The starting design was an antibody Fv modelled against the cell division protein ZapA from Ferrimonas. Its light chain (LC) lay along a target helix and reached a neighbouring strand, while its heavy chain (HC) met two loops.

Target sequence: MSPNTIEITLLERVYTVACPPGEEATLQQVAHQLNKRFLELKQRNALLSIDQLAVMASLNLTHELMSLEARTAREAQERTKKIQALENAIEQALCKRELKQPKWVESGSESQ

Starting design: VH: QVQLQQSDAELVKPGASVKISCKASGYNFTDFNLHWVKQKPEQGLEWIGYIDLEDGSTKYNEKFKGKATLTADKSSSTAYMQLNSLTSEDSAVYFCKMGSLDYWGQGTTLTVSS VL: DIVMTQSQKFMSTSLGNRVSVTCKASQNVYYYLAWFQQKPGQSPKTLIYSADTRASGVPDRFTGSGSGTDFTLTINNVQSEDLAEYFCQQFKSAPFTFGGGTKLEIK

Here is the predicted structure of the unmutated complex.
């Protein structure tokens, strides 16, 4: 017996895949989620073969990953901008605190 | 559009053999495994086995080894189940089903008489 | 062999009610569980694949849930056309065994 493999079933096909010890339940959950994607695709065309489903699901997953990466990058950039704005506001407050302590004021009668 | 059309009901004598057919249309025949299921009144459903229509390999429920033989003819898009040495216990409705869970044949009633 | 047990053989309900059909596996079948509907005189029809995913064309009032050994088919807002027998089947390992069935009557 090899404790480093398990079987998963995608629709009607059984696959033997490598599985680290203790990850069996997780891998079955992954297979379950992939089966759900296959069934969603089959709602559009019930006769898609598993090869076609694999290609379509892989394209959808890749697109979703790229979209998530783009969104995550935008969110990280927005956080960086907010941090910079806060740093600038703190620096300005510190400068205003120093400017409130006046230096020599030049007298002007024009003031006059 | 997708159809699994099974052969007509059979009345046969004990000890005989019967061959039930399941003709597929509306899809690419070899894209899916074809399963067979037995249903007796009041005893529910039993999985008999499947045939992989791409390479002809089969998987059987041990209960039906020696009783059932699954074959297929790709040129006619037809799968077959042969049942041997029939007894009254083999009287049942037999279904073929596409490996997709959405399509079942209409069933073939087999009656084994005295 | 994995034994699939549907403890209630008969259930009776009224239109609009909610019913739950249960199925228990003798071994962990993860999510490899399907539910079928069979109306009198007809072939079975797949309702739920992979424990919780509705097959094409199945109304959303049918819901599958559970994993491992305990599974439930829930029918909300029961309609007159739901008069049928309901079976579970596991697909984890051959032989792919069925539950004994649950007949639903509509008053």
């Amino acid at each position: 017996m090899s404790p480093n493999t398990i079987e998963i079933t995608l629709l009607e096909r059984v696959y033997t895949v490598a599985c680290p010890p203790g990850e069996e339940a997780t891998l079955q959950q992954v297979a379950h989620q992939l089966n759900k994607r296959f069934l969603e695709l089959k709602q559009r065309n019930a006769l898609l073969s598993i090869d076609q489903l694999a290609v379509m699901a892989s394209l959808n997953l890749t697109h979703e990953l790229m979209s998530l990466e783009a969104r995550t990058a935008r969110e990280a950039q927005e956080r960086t901008k907010k941090i910079q704005a806060l740093e600038n506001a703190i620096e300005q407050a510190l400068c205003k605190r120093e400017l409130k302590q006046p230096k020599w004021v030049e007298s002007g009668s024009e003031s006059q | 559009q997708v159809q699994l059309q099974q052969s007509d009901a059979e009345l046969v004598k004990p000890g005989a053999s019967v061959k039930i057919s399941c003709k597929a249309s509306g899809y690419n025949f070899t894209d899916f495994n074809l399963h067979w299921v037995k249903q007796k009144p009041e005893q529910g459903l039993e999985w008999i086995g499947y045939i992989d229509l791409e390479d002809g390999s089969t998987k059987y429920n041990e209960k039906f080894k020696g009783k059932a033989t699954l074959t297929a003819d790709k040129s006619s898009s037809t799968a077959y189940m042969q049942l041997n040495s029939l007894t009254s216990e083999d009287s049942a409705v037999y279904f073929c089903k596409m490996g997709s869970l959405d399509y079942w044949g209409q069933g073939t009633t087999l009656t084994v008489s005295s | 062999d994995i034994v699939m047990t549907q403890s209630q053989k008969f259930m009776s309900t009224s239109l609009g009610n909610r019913v739950s059909v249960t199925c228990k596996a003798s071994q962990n079948v993860y999510y490899y569980l399907a539910w079928f509907q069979q109306k009198p005189g007809q072939s079975p029809k797949t309702l739920i694949y992979s424990a919780d995913t509705r097959a094409s064309g199945v109304p959303d009032r049918f819901t599958g849930s559970g994993s491992g050994t305990d599974f439930t088919l829930t029918i909300n807002n029961v309609q007159s056309e739901d008069l049928a027998e309901y079976f579970c089947q596991q697909f984890k390992s051959a032989p792919f065994t069925f539950g004994g069935g649950t007949k639903l009557e509509i008053k």

Residues marked HC or LC belong to the antibody, numbered sequentially along each chain; unmarked residues belong to ZapA. LC Tyr30, Tyr31 and Tyr32 covered the helix around Gln28, with LC Tyr32 also reaching Thr9 on the strand. LC Ser50 and LC Asp52 hydrogen-bonded to His32. At the loops, HC Asn33 met Glu12, and HC Val2 and HC Tyr27 rested on Leu47. Nothing was assayed, so every structure and effect on binding here is a model's prediction.

One variant combined HC Gly99 to Ala, LC Tyr32 to Met and LC Arg54 to Gly. The glycine and arginine had only grazed Glu12 and Gln43, respectively, whereas the tyrosine packed on and hydrogen-bonded to both Gln28 and Thr9, the latter through its backbone. Predicted binding was greatly reduced. No reliable pose emerged. Losing the tyrosine, which bridged strand and helix, is a plausible but unisolated cause.

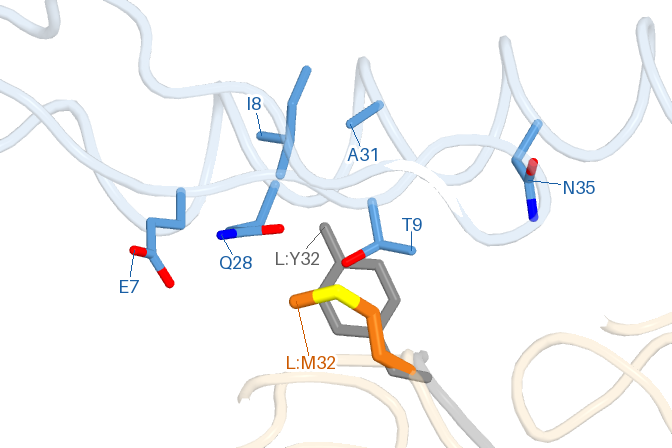
LC Tyr32 to Met near Thr9 and Gln28, with the old side chain gray, the new one orange and target residues blue. These views use one predicted model apiece and draw its polar contacts as dashes; the discussion ignores those that don't recur across predictions.

Next came HC Asp31 to Leu, HC Asn33 to His and HC Tyr103 to Trp. The aspartate had skimmed Arg13 and Ser49, the asparagine had packed on Glu12 and bonded to it through its own backbone, and the tyrosine had brushed Ala46. The combination was predicted to be neutral. The leucine packed on Lys42, Ser49 and Ile50, the histidine kept the Glu12 contacts, and both hydrogen-bonded to Arg13; the tryptophan made no lasting contact. The added contacts brought no net gain.

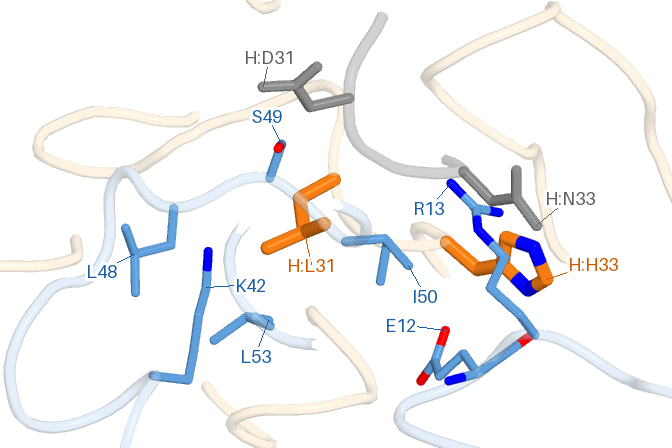
HC Asp31 to Leu and HC Asn33 to His, with Glu12, Arg13, Lys42, Ser49 and Ile50.

HC Asn28 to Ile changed a CDR-H1 residue with no consistent target contact. Predicted binding was essentially unchanged. The isoleucine settled against Leu47 and HC His35 gained a hydrogen bond to Glu12, but apparently neither added much.

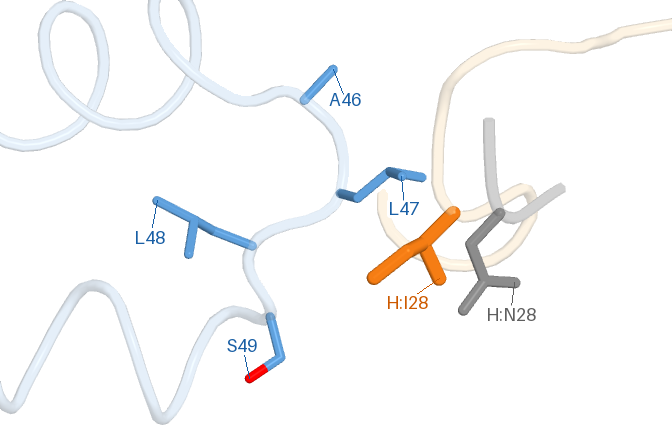
HC Asn28 to Ile beside Leu47, with the old binder laid onto the new pose.

LC Tyr49 to Trp altered a framework residue that had packed on Leu11 and Leu39 and hydrogen-bonded to the Leu11 backbone. This variant came out ahead in the prediction and became the best design so far. The tryptophan gave up that bond and lay against Leu39 and Gln43. Its broader ring probably covered this partly hydrophobic stretch of helix well enough to outweigh the loss.

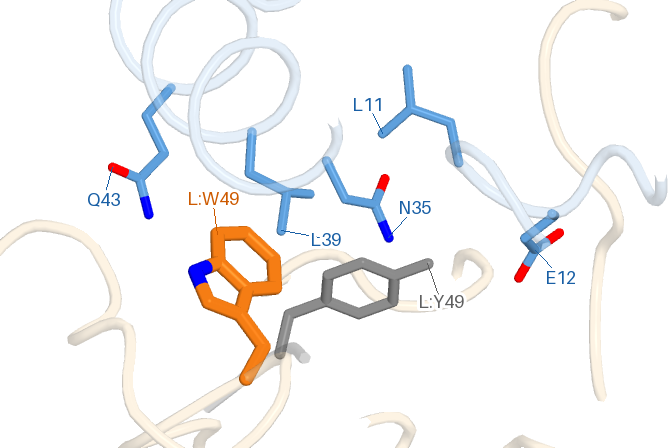
LC Tyr49 to Trp among Leu11, Asn35, Leu39 and Gln43.

Onto that design went HC Asp31 to Asn, HC Phe32 to Gln and LC Tyr30 to Trp. Here the aspartate had rested on Ser49 and Ile50, the phenylalanine on Lys42 and the tyrosine on Gln28. Predicted binding improved, and all three were carried forward. The tryptophan spread over Glu24, Ala25 and Gln28, while the new HC residues touched the target only lightly. Wider helix coverage could explain the gain, as could a polar glutamine near charged Glu12 and Lys42.

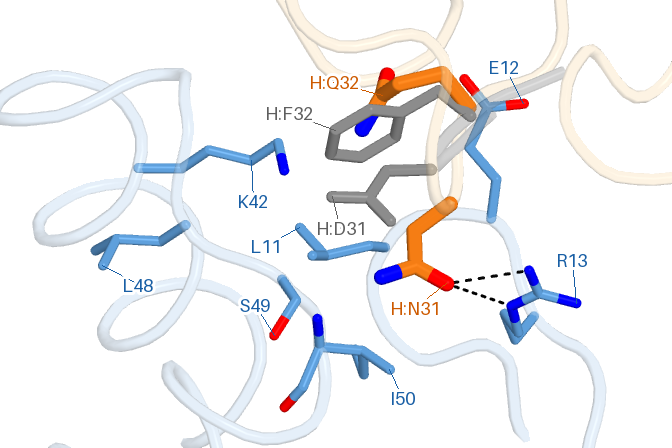
HC Asp31 to Asn and HC Phe32 to Gln, with Glu12, Lys42, Ser49 and Ile50.

HC Asn33 to Gly was paired with LC Trp30 to Tyr. The asparagine had packed on and hydrogen-bonded to Glu12, and the tryptophan had covered Glu24, Ala25 and Gln28. The pair fell far behind in the prediction. The glycine held no contact, the tyrosine kept only Gln28, and the pose shifted. Removing the side chain facing Glu12 may have loosened the HC's hold.

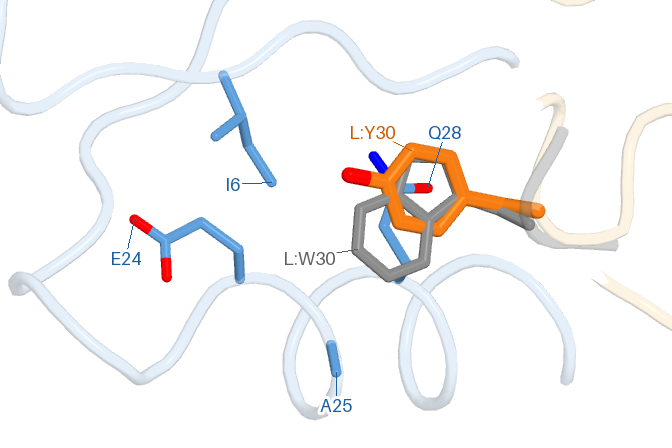
LC Trp30 to Tyr beside Glu24, Ala25 and Gln28.

HC Asn31 to Met and HC Asp52 to Tyr replaced residues at the fringe, the former near Ser49 and Ile50, the latter near Arg13. Predicted binding stayed about level. The methionine remained marginal, and the tyrosine hydrogen-bonded to Arg13, suggesting that a bond there is worth little.

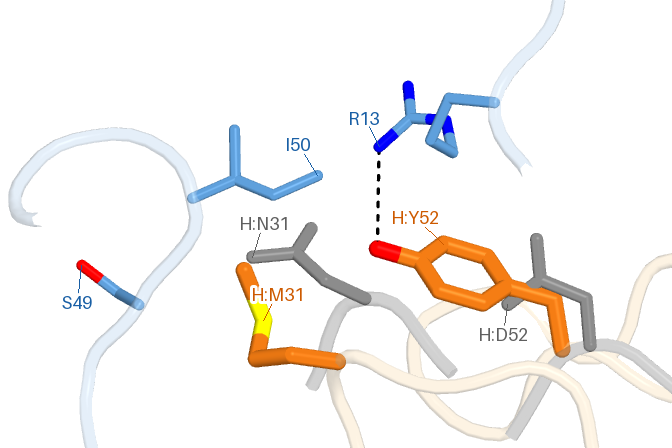
HC Asn31 to Met and HC Asp52 to Tyr, with Arg13, Ser49 and Ile50.

Another variant joined HC Asn33 to Tyr, at the Glu12 hydrogen bond, with HC Asp52 to Phe, at the faint Arg13 contact. These were predicted to be deleterious together. The tyrosine packed on Glu12 and Arg13 without that bond, and the phenylalanine hardly reached Arg13. Packing was perhaps a poor exchange for polar contact with the glutamate.

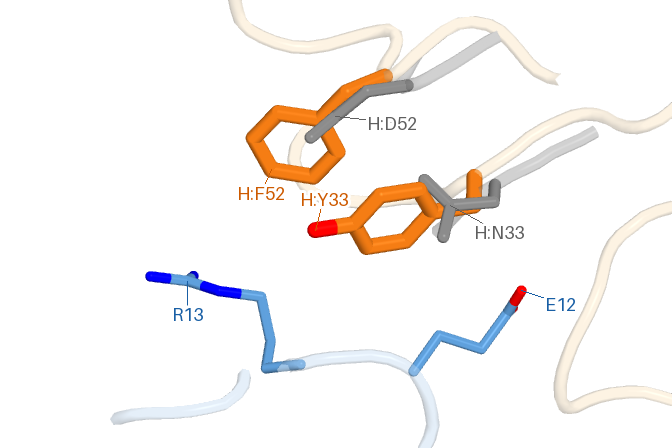
HC Asn33 to Tyr and HC Asp52 to Phe beside Glu12 and Arg13.

HC Asn31 to Gln, LC Tyr32 to Arg and LC Thr53 to Lys followed. The asparagine had skirted Ser49 and Ile50, the tyrosine had bridged Thr9 and Gln28, and the threonine had leaned on Lys36. Predicted binding dropped sharply. The model could not place this variant with confidence. The lost bridge may have mattered, as may a new positive charge near Lys36.

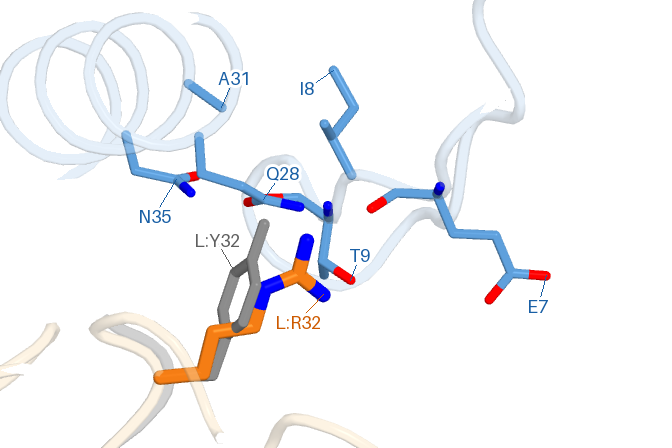
LC Tyr32 to Arg near Thr9 and Gln28, with the variant laid onto the earlier design's pose.

The next substitutions were HC Asp52 to Thr, HC Ser100 to Phe and LC Ser50 to Pro. The aspartate had grazed Arg13; HC Ser100, in CDR-H3, had packed on Leu11 and Glu12, its backbone bonding to Glu12; and LC Ser50 had hydrogen-bonded to His32. The variant came out behind in the prediction. The phenylalanine reached Leu39, but both serines' bonds vanished and the pose moved, taking LC Trp30 off Glu24 and Ala25. Proline cannot donate a hydrogen bond, and the ring may have been too bulky.

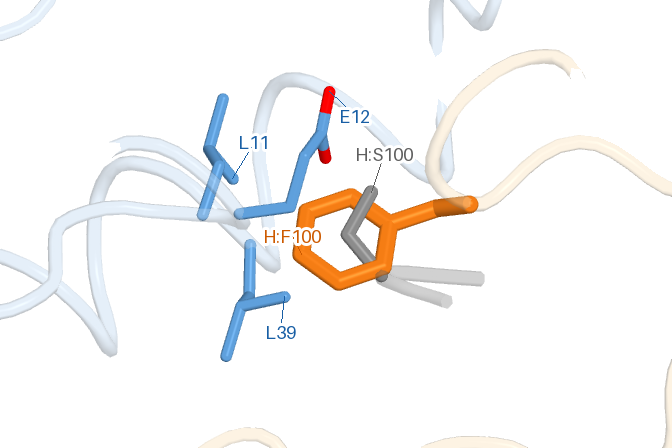
HC Ser100 to Phe among Leu11, Glu12 and Leu39.

HC Ser100 to Asn, facing Leu11 and Glu12, was tried with LC Tyr32 to Lys, between Thr9 and Gln28. Predicted binding was reduced. The asparagine made only glancing contacts, the lysine bonded to Thr9 but left Gln28, and LC Ser50 lost His32. A flexible lysine probably cannot replace the flat packing surface of a ring.

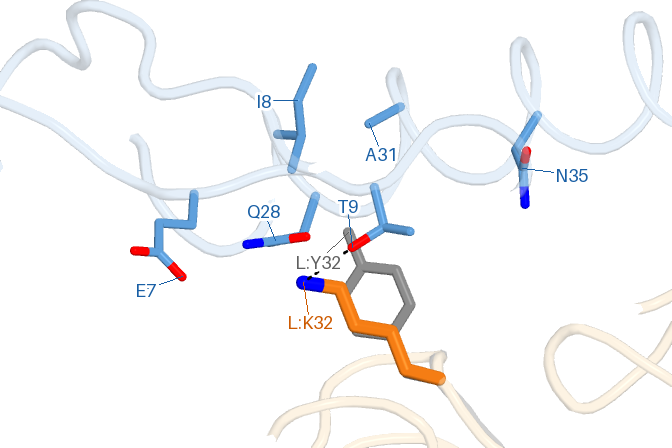
LC Tyr32 to Lys near Thr9 and Gln28.

HC Asn31 to Asp and LC Trp30 to Tyr restored two starting residues, where the asparagine had skimmed Ser49 and Ile50 and the tryptophan had spanned Glu24, Ala25 and Gln28. The predicted effect was neutral. The aspartate formed a salt bridge with Arg13, and the tyrosine touched only Gln28. Unless these changes cancelled, this points to HC Gln32 as a source of the earlier gain, and to HC Gly33 as the main cause of the earlier large loss.

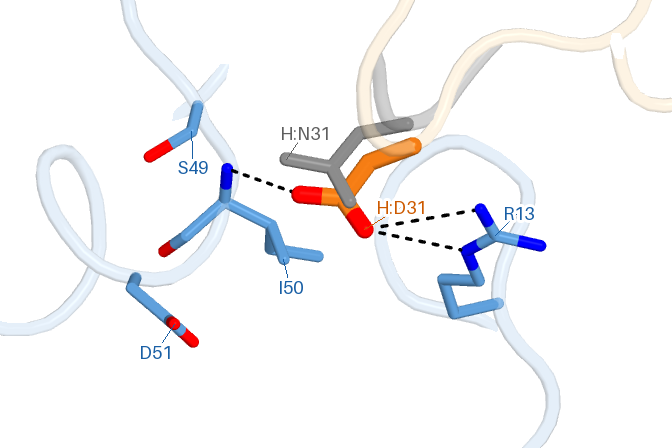
HC Asn31 to Asp with Arg13, Ser49 and Ile50.

HC Ser100 to Val came with LC Ala55 to Leu. The serine had contacted Leu11 and Glu12, and the alanine had scarcely reached Gln43. The pair was predicted to be beneficial, giving a new best design so far. The valine packed on Leu11 and Glu12 without the backbone bond, while the leucine and HC Leu101 both packed on Gln43. Modest hydrophobic side chains likely filled gaps without crowding, though neither substitution was tested alone.

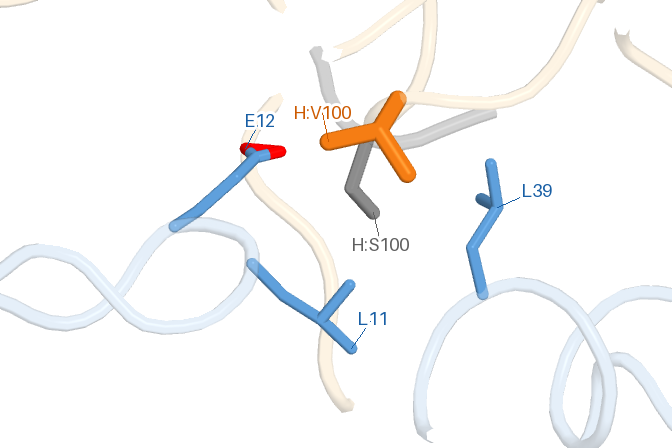
HC Ser100 to Val among Leu11, Glu12 and Leu39.

On this background, HC Asn28 to Ile was combined with LC Lys92 to His. The asparagine had brushed Leu47, and the lysine had no regular contact. Predicted binding hardly moved. Both replacements stayed just as peripheral, which presumably explains why.

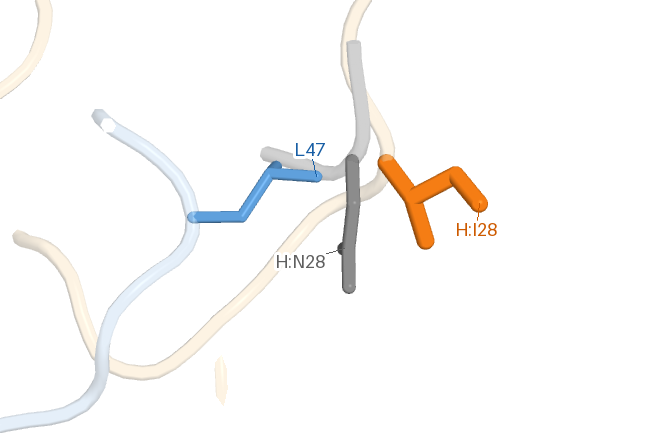
HC Asn28 to Ile beside Leu47.

LC Tyr31 to His, LC Tyr32 to Arg and LC Ser56 to Gly were then made together. LC Tyr31 had covered Gln28, Gln29 and His32, LC Tyr32 had linked Thr9 and Gln28, and the serine had packed on and bonded to Gln43. This set was deleterious in the prediction. The histidine kept only His32, the arginine met Thr9 and the Leu11 backbone, and the glycine retained just its backbone bond to Gln43. Uncovering Gln28 and Gln29 probably contributed.

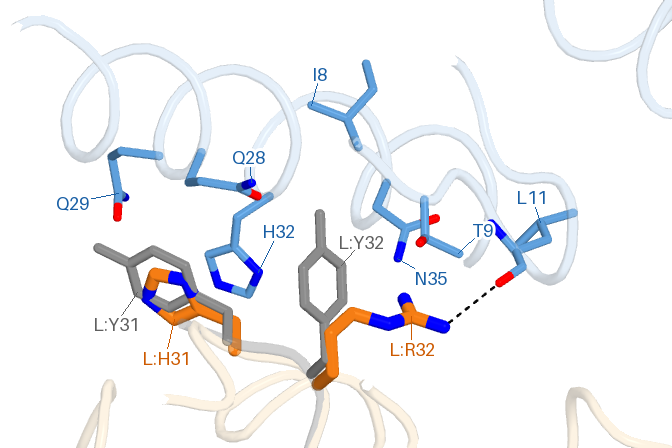
LC Tyr32 to Arg and LC Tyr31 to His, with Thr9, Leu11, Gln28, Gln29 and His32.

HC Asn33 to Lys, HC Tyr103 to Asp and LC Trp30 to Val replaced residues that had, respectively, packed on Glu12, grazed Ala46 and covered Glu24, Ala25 and Gln28. The variant finished far behind in the prediction. The lysine hydrogen-bonded to Glu12, but the aspartate had no stable contact and the valine kept only Gln28. LC Tyr31 lost its packing on Gln28, and LC Tyr32 its bond there. The aromatic cluster may have loosened, though blame cannot be assigned to one substitution.

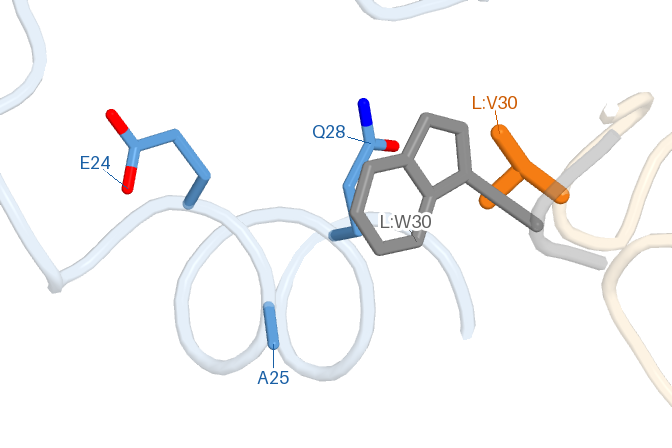
LC Trp30 to Val beside Glu24, Ala25 and Gln28.

LC Tyr31 to Glu and LC Tyr32 to Pro removed the rings lying on Thr9, Gln28, Gln29 and His32. Predicted binding was reduced. The glutamate touched only His32 and the proline only Thr9, again suggesting that aromatic cover around Gln28 matters.

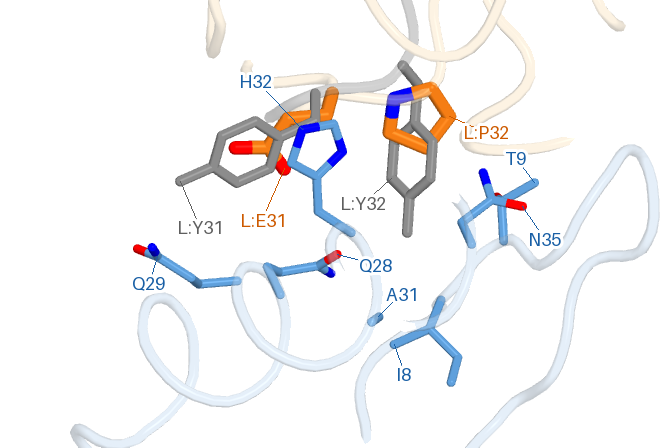
LC Tyr32 to Pro and LC Tyr31 to Glu, with Thr9, Gln28, Gln29 and His32.

The overall best design carried HC Asp31 to Asn, HC Phe32 to Gln, HC Ser100 to Val, LC Tyr30 to Trp, LC Tyr49 to Trp and LC Ala55 to Leu. Its predicted binding was greatly improved over the start, with a confidently modelled interface.

Final design: VH: QVQLQQSDAELVKPGASVKISCKASGYNFTNQNLHWVKQKPEQGLEWIGYIDLEDGSTKYNEKFKGKATLTADKSSSTAYMQLNSLTSEDSAVYFCKMGVLDYWGQGTTLTVSS VL: DIVMTQSQKFMSTSLGNRVSVTCKASQNVWYYLAWFQQKPGQSPKTLIWSADTRLSGVPDRFTGSGSGTDFTLTINNVQSEDLAEYFCQQFKSAPFTFGGGTKLEIK

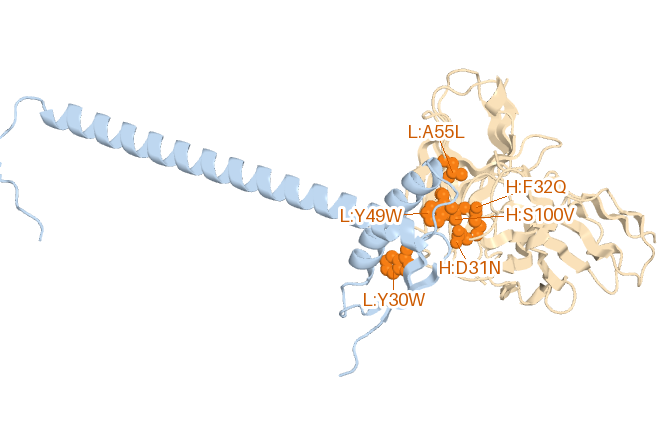
The whole final complex, with the target pale blue, the binder pale orange and side chains differing from the start as orange spheres.

For this target, the predictions favor aromatic cover along the helix: Trp or Tyr at LC 30, Tyr at LC 31, and Tyr at LC 32 bridging Thr9 and Gln28. Every variant replacing LC Tyr32 lost ground, although each carried other changes. They also favor Trp at LC 49 against Leu11, Asn35 and Leu39, the only improvement shown by a lone substitution, and the pairing of HC Val100 on Leu11 with LC Leu55 on Gln43.

Polar partners appear worth keeping: LC Ser50 and LC Asp52 for His32, with the aspartate also pairing with Lys36; Asn or His at HC 33, plus HC His35, for Glu12; and probably Gln at HC 32. Added contacts with Arg13 or Leu47 brought no clear predicted gain. The predictions caution against stripping the CDR-L1 rings and, less surely because the substitutions came in groups, against Gly, Tyr or Lys at HC 33, Phe or Asn at HC 100, and Pro at LC 50.